The starting design was an antibody Fv set against the N-terminal MTTase domain of tRNA-2-methylthio-N(6)-dimethylallyladenosine synthase from Ehrlichia chaffeensis. All structures and binding effects described here were computed, and none has been tested by experiment. Residues are numbered sequentially along each chain.

Target: QGLYIKSYGCQMNVYDSLIMENIIKPLGFTVVNEPSEANIVILNTCHIREKASEKLYSELGKMRKIQETKDLTIVVAGCVAQAEGEQIFARAPFVDIVVGPQSIHTLPELIIKARR

Starting design: VH: EVQLQESGPSLVKPSQTLSLTCSVTGDSIRSDYKSWIRKFPGNKLEYMGYISSTDRTFYHPSLKSRISITRDTSKNQYYLQLNSVTTEDTATYYCASRGIRVWGAGTTVTVSS VL: DIVLTQSPATLSVTPGDSVSLSCRASQSIDEYLHWYQQKSHESPRLLIKYASESVSGIPSRFSGSGSGTDFTLSINSVETEDFGMYFCQQDYPTPYTFGGGTKLEIK

Predicted structure:
């Protein structure tokens, strides 16, 4: 099963992406290079700006279309997840998990719960 | 191919609680949210709310004080509860998957004394 | 709330005619506009998703166009099984809303 992680607005958050890879791989996932190959997509956002937020929702729209044809769990992580929290679900109800930077370690538990 | 079937009473008295069940078969996509929609006499449609695969809910603001949407994943069933009904709640009730893209057959509920 | 205004309310045609149904949104909803058909005693059936994307199993005579606020459903050469109600629906922001519908009927 595939794992796809994409970071937006900041290339410097490689460390969080590596952490997420390492804690999710033991659940039976391998990293893939395209969201169409994934069963878990993580959109990792580094900054809170209007432009960065709209780019997130544009990318979420693309993930929504993939999710309609295959088993795909959608995760929003990072600064925008911290700042907007529950509002992400209101605008994008198809998102399964929203996790802030301080809660990355809970991601395996959240994934197991969302996929049951 | 996903199929949805609504069931429940066809007649409910005013002030009572309307309870409906949506039974789902053939659903192969786990990250799908299920919706309840109703169609009033006169063909007006109203989106009532949804429940997500992680038990998150949204309720239309006009219904928020009296609506509850729940599910039982072991039975693949989704439930609508609407409290304190009036004759204005008379409608055909539908459940839908993929948000609202695939609809069930619908069940007509009349609220009358 | 986003209001979807469909026009005309009723469209009377002869089989073989080509028709266009309009849906106008009160504010931009980008491409998040979907078209449904509902025949008497049936549940709604999705015809077009995301304004213009085809749906598997739907005849090619159905097509959609538009983005933002103005959307059109086109039916080329109406067939007898096409008569019924057509409605648009948006799922850009909550609460999701529906248009009032267009009745396609035989002349």
């Amino acid at each position: 099963q595939g794992l796809y992680i994409k970071s937006y607005g900041c290339q410097m958050n490689v460390y969080d992406s590596l952490i997420m890879e390492n804690i999710i791989k033991p659940l039976g996932f391998t990293v893939v290079n395209e969201p169409s190959e994934a069963n878990i997509v993580i959109l990792n956002t580094c900054h809170i700006r209007e432009k960065a937020s709209e780019k997130l929702y544009s990318e979420l729209g693309k993930m929504r279309k993939i999710q309609e044809t295959k088993d795909l769990t959608i995760v929003v992580a990072g600064c925008v997840a911290q700042a907007e929290g529950e509002q992400i679900f209101a605008r994008a109800p198809f998102v399964d998990i929203v996790v802030g930077p301080q809660s990355i370690h809970t991601l395996p538990e959240l994934i197991i719960k969302a996929r049951r | 191919e996903v199929q949805l079937q609504e069931s429940g009473p066809s007649l409910v008295k005013p002030s009572q609680t309307l309870s409906l069940t949506c039974s789902v078969t053939g659903d192969s996509i786990r990250s799908d949210y299920k919706s309840w929609i109703r169609k009033f006499p006169g063909n007006k449609l109203e989106y009532m709310g949804y429940i997500s695969s992680t038990d998150r809910t949204f309720y239309h603001p006009s219904l928020k004080s009296r609506i509850s949407i729940t599910r039982d994943t072991s039975k693949n069933q989704y439930y609508l509860q609407l409290n304190s009904v009036t004759t204005e709640d008379t409608a055909t009730y539908y459940c839908a998957s993929r948000g609202i893209r695939v609809w069930g057959a619908g069940t007509t509920v009349t609220v009358s004394s | 709330d986003i209001v979807l205004t469909q026009s005309p309310a009723t469209l009377s045609v002869t089989p073989g005619d080509s028709v266009s149904l309009s849906c106008r949104a009160s504010q931009s909803i980008d491409e998040y506009l979907h078209w449904y058909q509902q025949k008497s005693h049936e549940s709604p059936r999705l015809l077009i998703k995301y304004a213009s994307e085809s749906v598997s199993g739907i005849p090619s005579r159905f097509s959609g166009s538009g983005s933002g606020t103005d959307f059109t459903l086109s039916i080329n050469s109406v067939e007898t099984e096409d008569f019924g109600m057509y409605f648009c629906q948006q799922d850009y922001p909550t609460p999701y809303t529906f248009g009032g519908g267009t009745k396609l009927e035989i002349k």

Heavy-chain CDR-H1 and CDR-H2 lay across the target's loops around Asp71 and Pro93 and reached the helix bearing Arg115. CDR-H3 and the light chain met the charged target helix carrying Arg64, Lys65 and Glu68, while CDR-L3 extended to target Arg91.

The first variant combined heavy-chain S31R + light-chain Y50F + light-chain D91G. Ser31 had packed against target Gln67 and hydrogen-bonded to the Leu72 backbone, Tyr50 had hydrogen-bonded to target Arg64 and Glu68, and Asp91 had formed a salt bridge with that arginine. The variant ranked far worse and could not be placed reliably. Losing several polar contacts together may explain this, but no single change could be blamed.

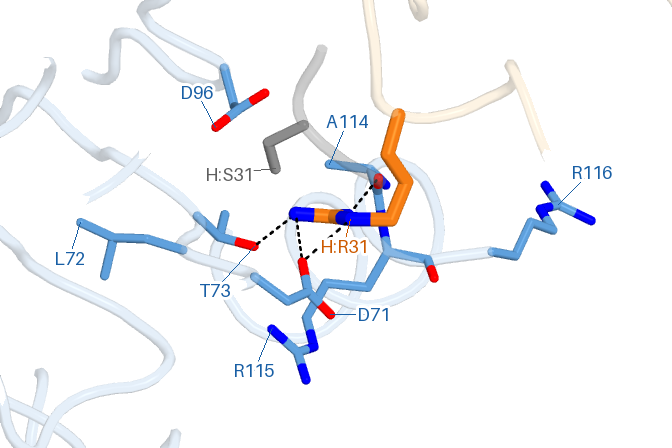
Heavy-chain S31R near target Asp71, Leu72 and Asp96, with the old side chain gray, the new one orange and target residues blue. Here and below, any dashes link polar atoms that lie close in one sampled model; the text goes by what most predictions agree on, which may be fewer bonds.

Heavy-chain S31A + light-chain Y32F + light-chain T94E again replaced Ser31, along with a tyrosine that grazed target Gly61 and Arg64 and a threonine that grazed target Ala90. This was a far poorer predicted binder, with an uncertain pose. Each change removed a hydroxyl, though their separate effects were unresolved.

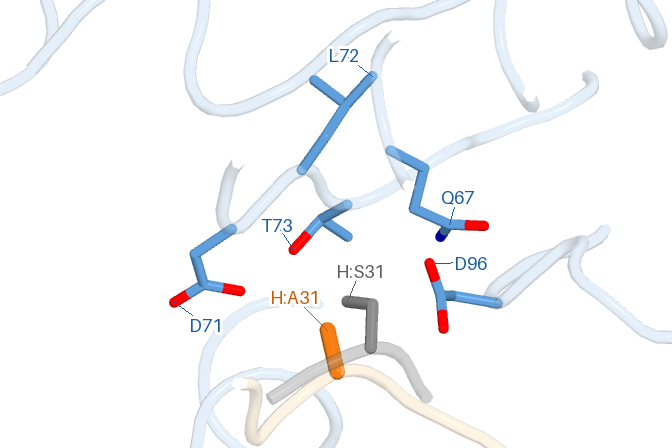
Heavy-chain S31A near target Gln67, Leu72 and Asp96.

Heavy-chain R98N replaced an arginine that only brushed target Glu68. It was predicted to weaken binding. Asn98 had no lasting contact, and gains elsewhere, including a salt bridge from light-chain Lys49 to target Glu68, did not compensate. The arginine's charge may have helped even without close contact.

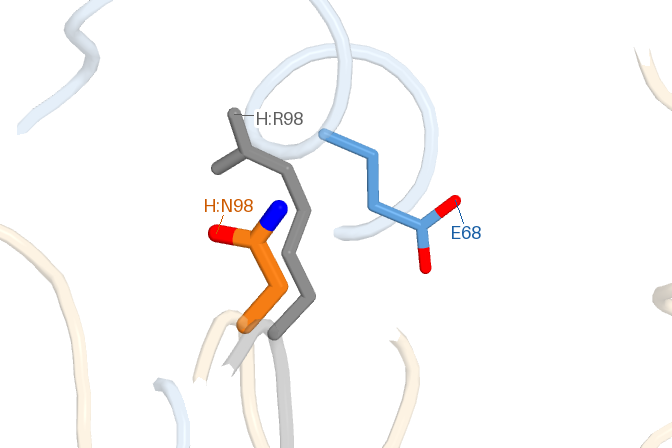
Heavy-chain R98N beside target Glu68.

Light-chain Y92D changed a tyrosine hydrogen-bonded to target Arg91. The change was predicted to be neutral. Asp92 formed a salt bridge with the same arginine, apparently trading one polar contact for another of similar worth.

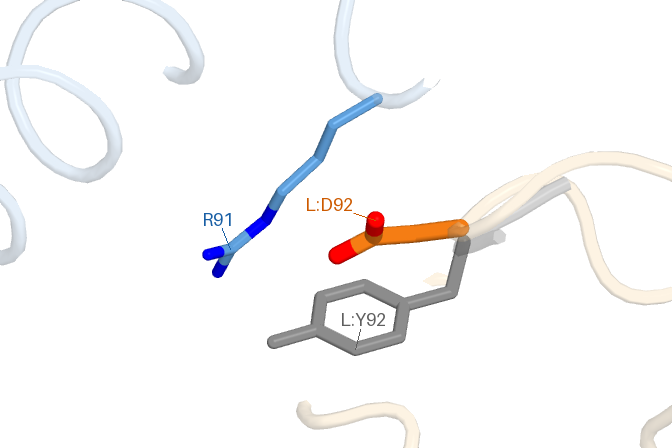
Light-chain Y92D beside target Arg91.

Heavy-chain R30E reversed the charge of a residue that formed a salt bridge with target Asp71, hydrogen-bonded to the target Arg115 backbone and packed against both, despite the like charge of Arg115. The variant ranked far worse. Glu30 held no stable contact, the pose shifted, and heavy-chain Ser31 lost its bond to target Leu72. Glutamate could not donate the arginine's hydrogen bonds and was probably repelled by Asp71.

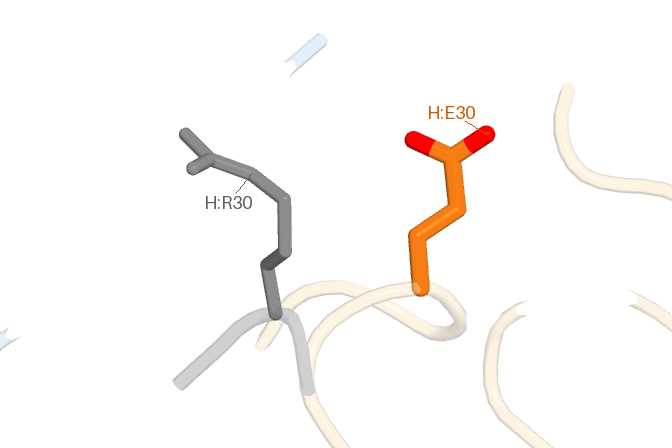
Heavy-chain R30E, with the old binder laid onto the new pose and no target residue near enough to draw.

Light-chain P93T altered a CDR-L3 proline with no consistent target contact. It was predicted to strengthen binding and became the running best. Thr93 hydrogen-bonded to the target Ala90 backbone, and its neighbors engaged too: Tyr92 packed on target Arg91 and bonded to it through its own backbone, while Thr94 paired backbone to backbone with Ala90. Removing proline's ring probably let the loop settle against this helix.

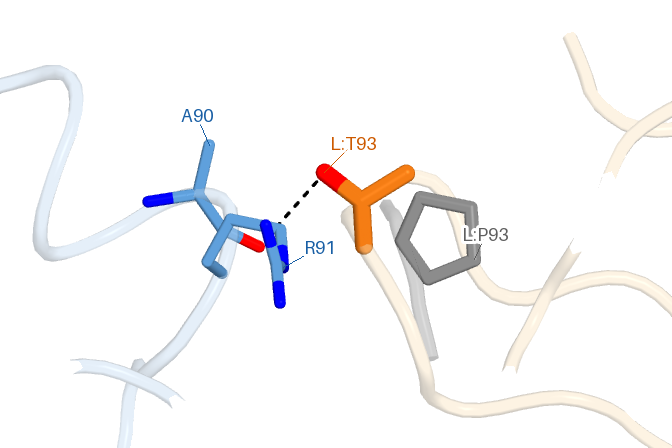
Light-chain P93T beside target Ala90 and Arg91.

On that background, heavy-chain Y33I + heavy-chain Y50V + light-chain Y32R replaced three tyrosines. Tyr33 had rested on target Pro93 and Phe94, Tyr50 on Pro93, and Tyr32 lightly on target Tyr57, Gly61 and Arg64. The variant ranked about level with the running best. Ile33 packed on target Arg64 and Phe94, Val50 lost contact, and Arg32 stayed peripheral. Heavy-chain Asp32 replaced light-chain Asp91 as the salt-bridge partner of target Arg64, so gains and losses may have cancelled.

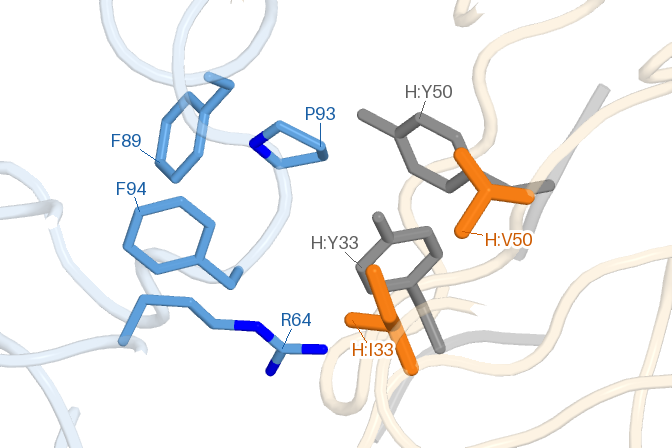
Heavy-chain Y33I + Y50V near target Arg64, Phe89, Pro93 and Phe94.

Heavy-chain Y33Q exchanged the ring lying on target Pro93 and Phe94 for an amide. Predicted binding was essentially unchanged. Gln33 hydrogen-bonded to the Pro93 backbone and heavy-chain Asp55 gained a salt bridge with target Lys113, while hydrogen bonds were lost elsewhere. An aromatic ring seemed dispensable here.

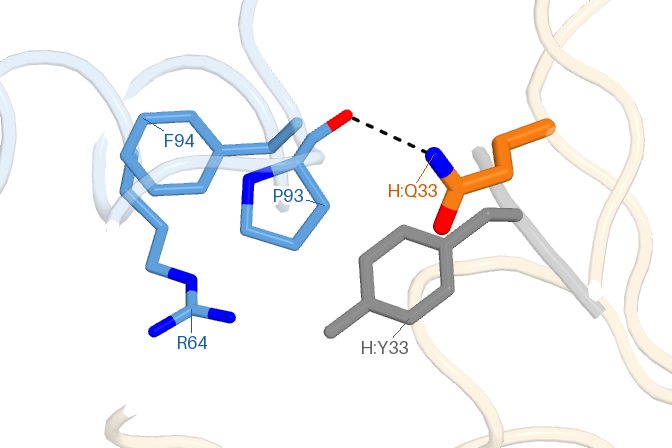
Heavy-chain Y33Q near target Arg64, Pro93 and Phe94.

Next came heavy-chain R30Q + heavy-chain R98S + light-chain Y92E. In the running best, Arg30 held target Asp71 and Arg115, Arg98 hydrogen-bonded to the target Glu68 backbone, and Tyr92 packed on and bonded to target Arg91. The combination was predicted to be strongly deleterious, and no dependable pose emerged. Both arginines had been costly to replace singly, making their loss the likeliest cause.

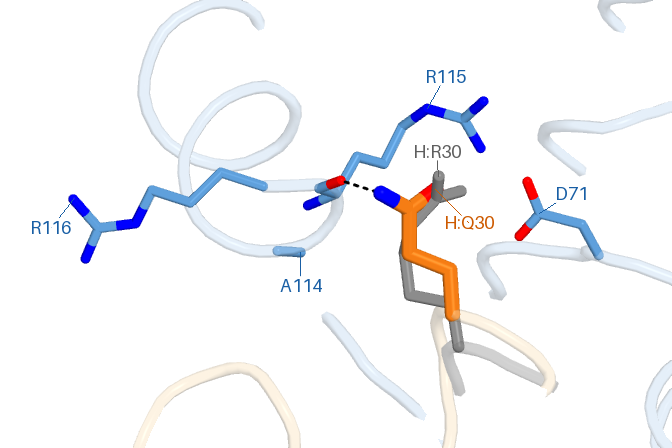
Heavy-chain R30Q near target Asp71 and Arg115.

Light-chain Y32F, now alone, removed the hydroxyl from the tyrosine skimming target Tyr57, Gly61 and Arg64. It ranked worse. Phe32 packed on Arg64, and a hydrogen bond to the target Ala90 backbone passed from light-chain Thr93 to Thr94. These contacts did not clearly explain the decline.

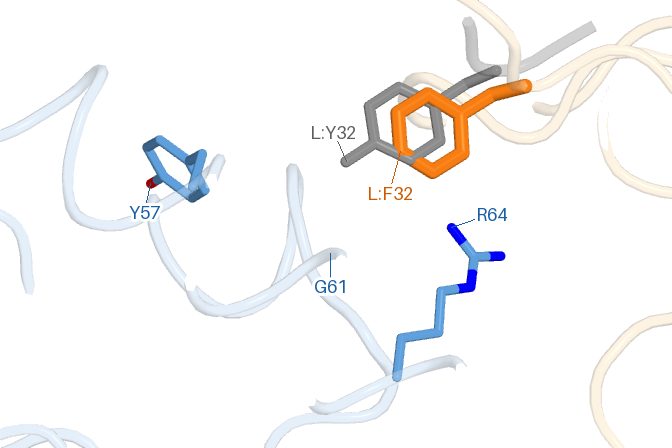
Light-chain Y32F near target Tyr57, Gly61 and Arg64.

Heavy-chain R56S shortened an arginine that lay against target Phe89 and hydrogen-bonded to the backbone of target Pro93 and Val95. The result was a poorer predicted binder. Ser56 made no persistent contact, presumably being too short to reach the ring or the carbonyls.

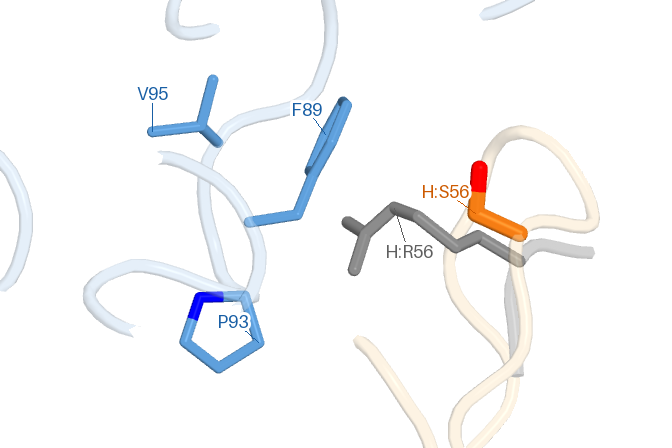
Heavy-chain R56S near target Phe89, Pro93 and Val95.

Light-chain Y92F removed a hydroxyl that hydrogen-bonded to target Arg91. The ranking hardly moved. Phe92 kept the packing and the backbone hydrogen bond, suggesting that the hydroxyl added little.

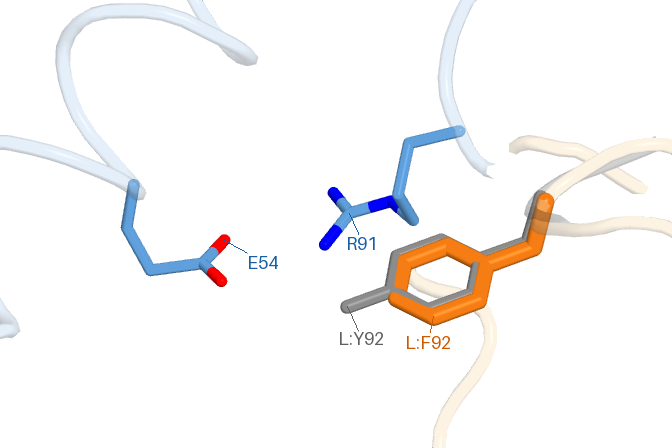
Light-chain Y92F near target Glu54 and Arg91.

Heavy-chain G99N added a side chain where CDR-H3 had no regular target contact. Its predicted effect was neutral, although Asn99 packed on target Arg64 and hydrogen-bonded to Arg64 and Glu68. The cost of stripping water from these polar groups may have offset the new bonds.

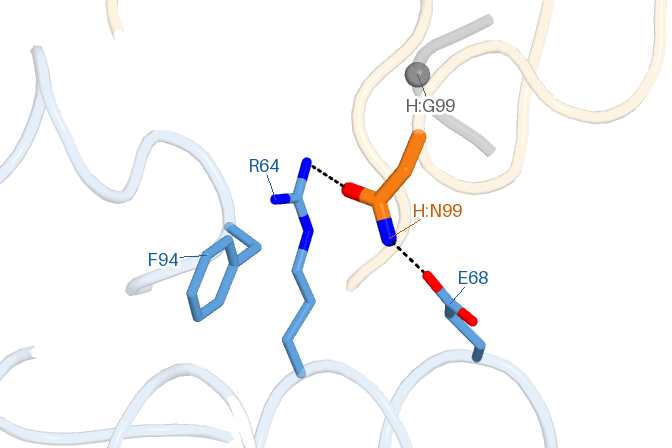
Heavy-chain G99N near target Arg64, Glu68 and Phe94.

Heavy-chain I29F + heavy-chain G99Q + light-chain T93Y enlarged three residues. Ile29 had loosely touched target Gln67 through Lys70, Gly99 had lacked a partner, and Thr93 had bonded to the target Ala90 backbone. This variant was a better predicted binder and became the running best. Phe29 packed on target Thr69, Lys70 and Asp71. Gln99 hydrogen-bonded to target Gln67 and the Arg64 backbone and packed on Phe94. Tyr93 covered target Ala90 and Arg91, while light-chain Thr94 took over the hydrogen bond to Ala90. Fuller packing probably helped, though no change could be credited individually.

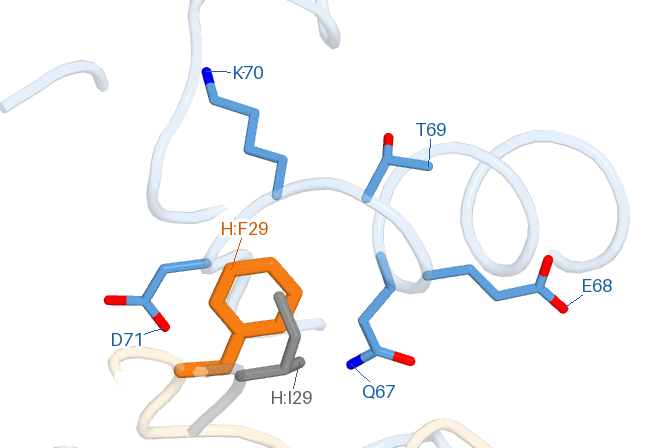
Heavy-chain I29F beside target Gln67 through Asp71.

Light-chain T94D altered that threonine, which bonded to the target Ala90 backbone through both side chain and backbone and packed on target Pro93. It was predicted to weaken binding greatly. Asp94 kept the backbone pairing and the packing but lost the side-chain bond, and heavy-chain Gln99 came off target Phe94. A carboxylate facing a backbone carbonyl, in place of a hydroxyl donor, was the likely problem.

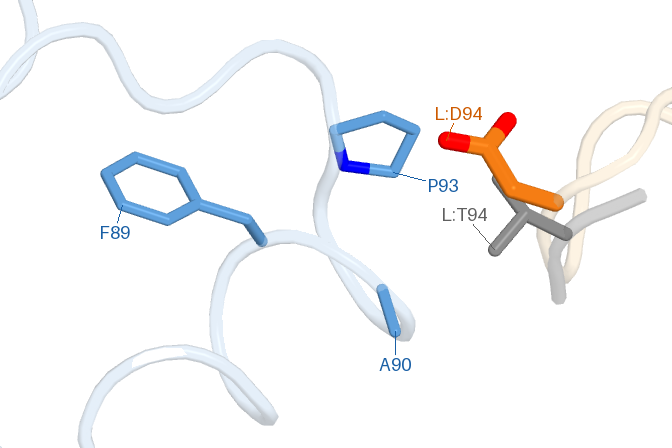
Light-chain T94D near target Phe89, Ala90 and Pro93.

Heavy-chain R30E + light-chain Y32Q + light-chain D91Q changed the arginine holding target Asp71 and Arg115, the tyrosine now packed on target Arg64, and the aspartate salt-bridged to Arg64. It ranked far worse. Glu30 again had no lasting contact, Gln32 only grazed Arg64, and Gln91 kept hydrogen bonds to it without the charge pairing. Heavy-chain Ser53 and Arg56 also lost their hydrogen bonds to the target. Given its earlier effect alone, R30E may account for much of this.

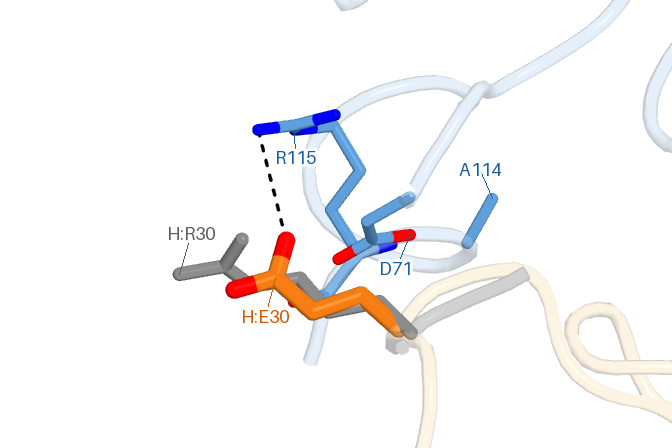
Heavy-chain R30E near target Asp71, Ala114 and Arg115.

The best design overall carried heavy-chain I29F + heavy-chain G99Q + light-chain P93Y, the last reached by way of threonine. It ranked far better than the start, and its interface was predicted with confidence.

Final design: VH: EVQLQESGPSLVKPSQTLSLTCSVTGDSFRSDYKSWIRKFPGNKLEYMGYISSTDRTFYHPSLKSRISITRDTSKNQYYLQLNSVTTEDTATYYCASRQIRVWGAGTTVTVSS VL: DIVLTQSPATLSVTPGDSVSLSCRASQSIDEYLHWYQQKSHESPRLLIKYASESVSGIPSRFSGSGSGTDFTLSINSVETEDFGMYFCQQDYYTPYTFGGGTKLEIK

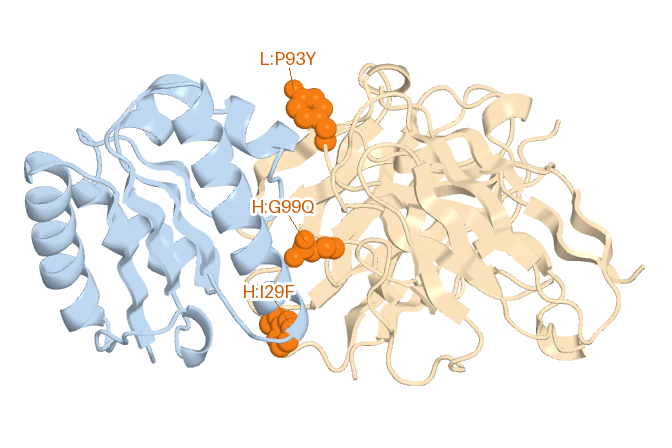
The whole final complex, with the target pale blue, the binder pale orange and side chains that differ from the start as orange spheres.

Against this target, the predictions favor arginine at heavy-chain position 30 for target Asp71 and the Arg115 backbone, at 56 for target Phe89 and the carbonyls near it, and at 98 beside target Glu68. In the light chain they favor a hydroxyl donor at 94 for the target Ala90 backbone, threonine or tyrosine over proline at 93, and tyrosine over phenylalanine at 32. Heavy-chain Phe29 and Gln99 were favored as a set with light-chain Tyr93. The best design also kept light-chain Tyr50, Glu53 and Asp91 against the target's charged helix, though none was varied alone. Heavy-chain 33 and light-chain 92 tolerated quite different side chains. The predictions argue against acidic residues at heavy-chain 30 or light-chain 94, against shortening those arginines, and against assuming that an added hydrogen bond or salt bridge is a gain in itself.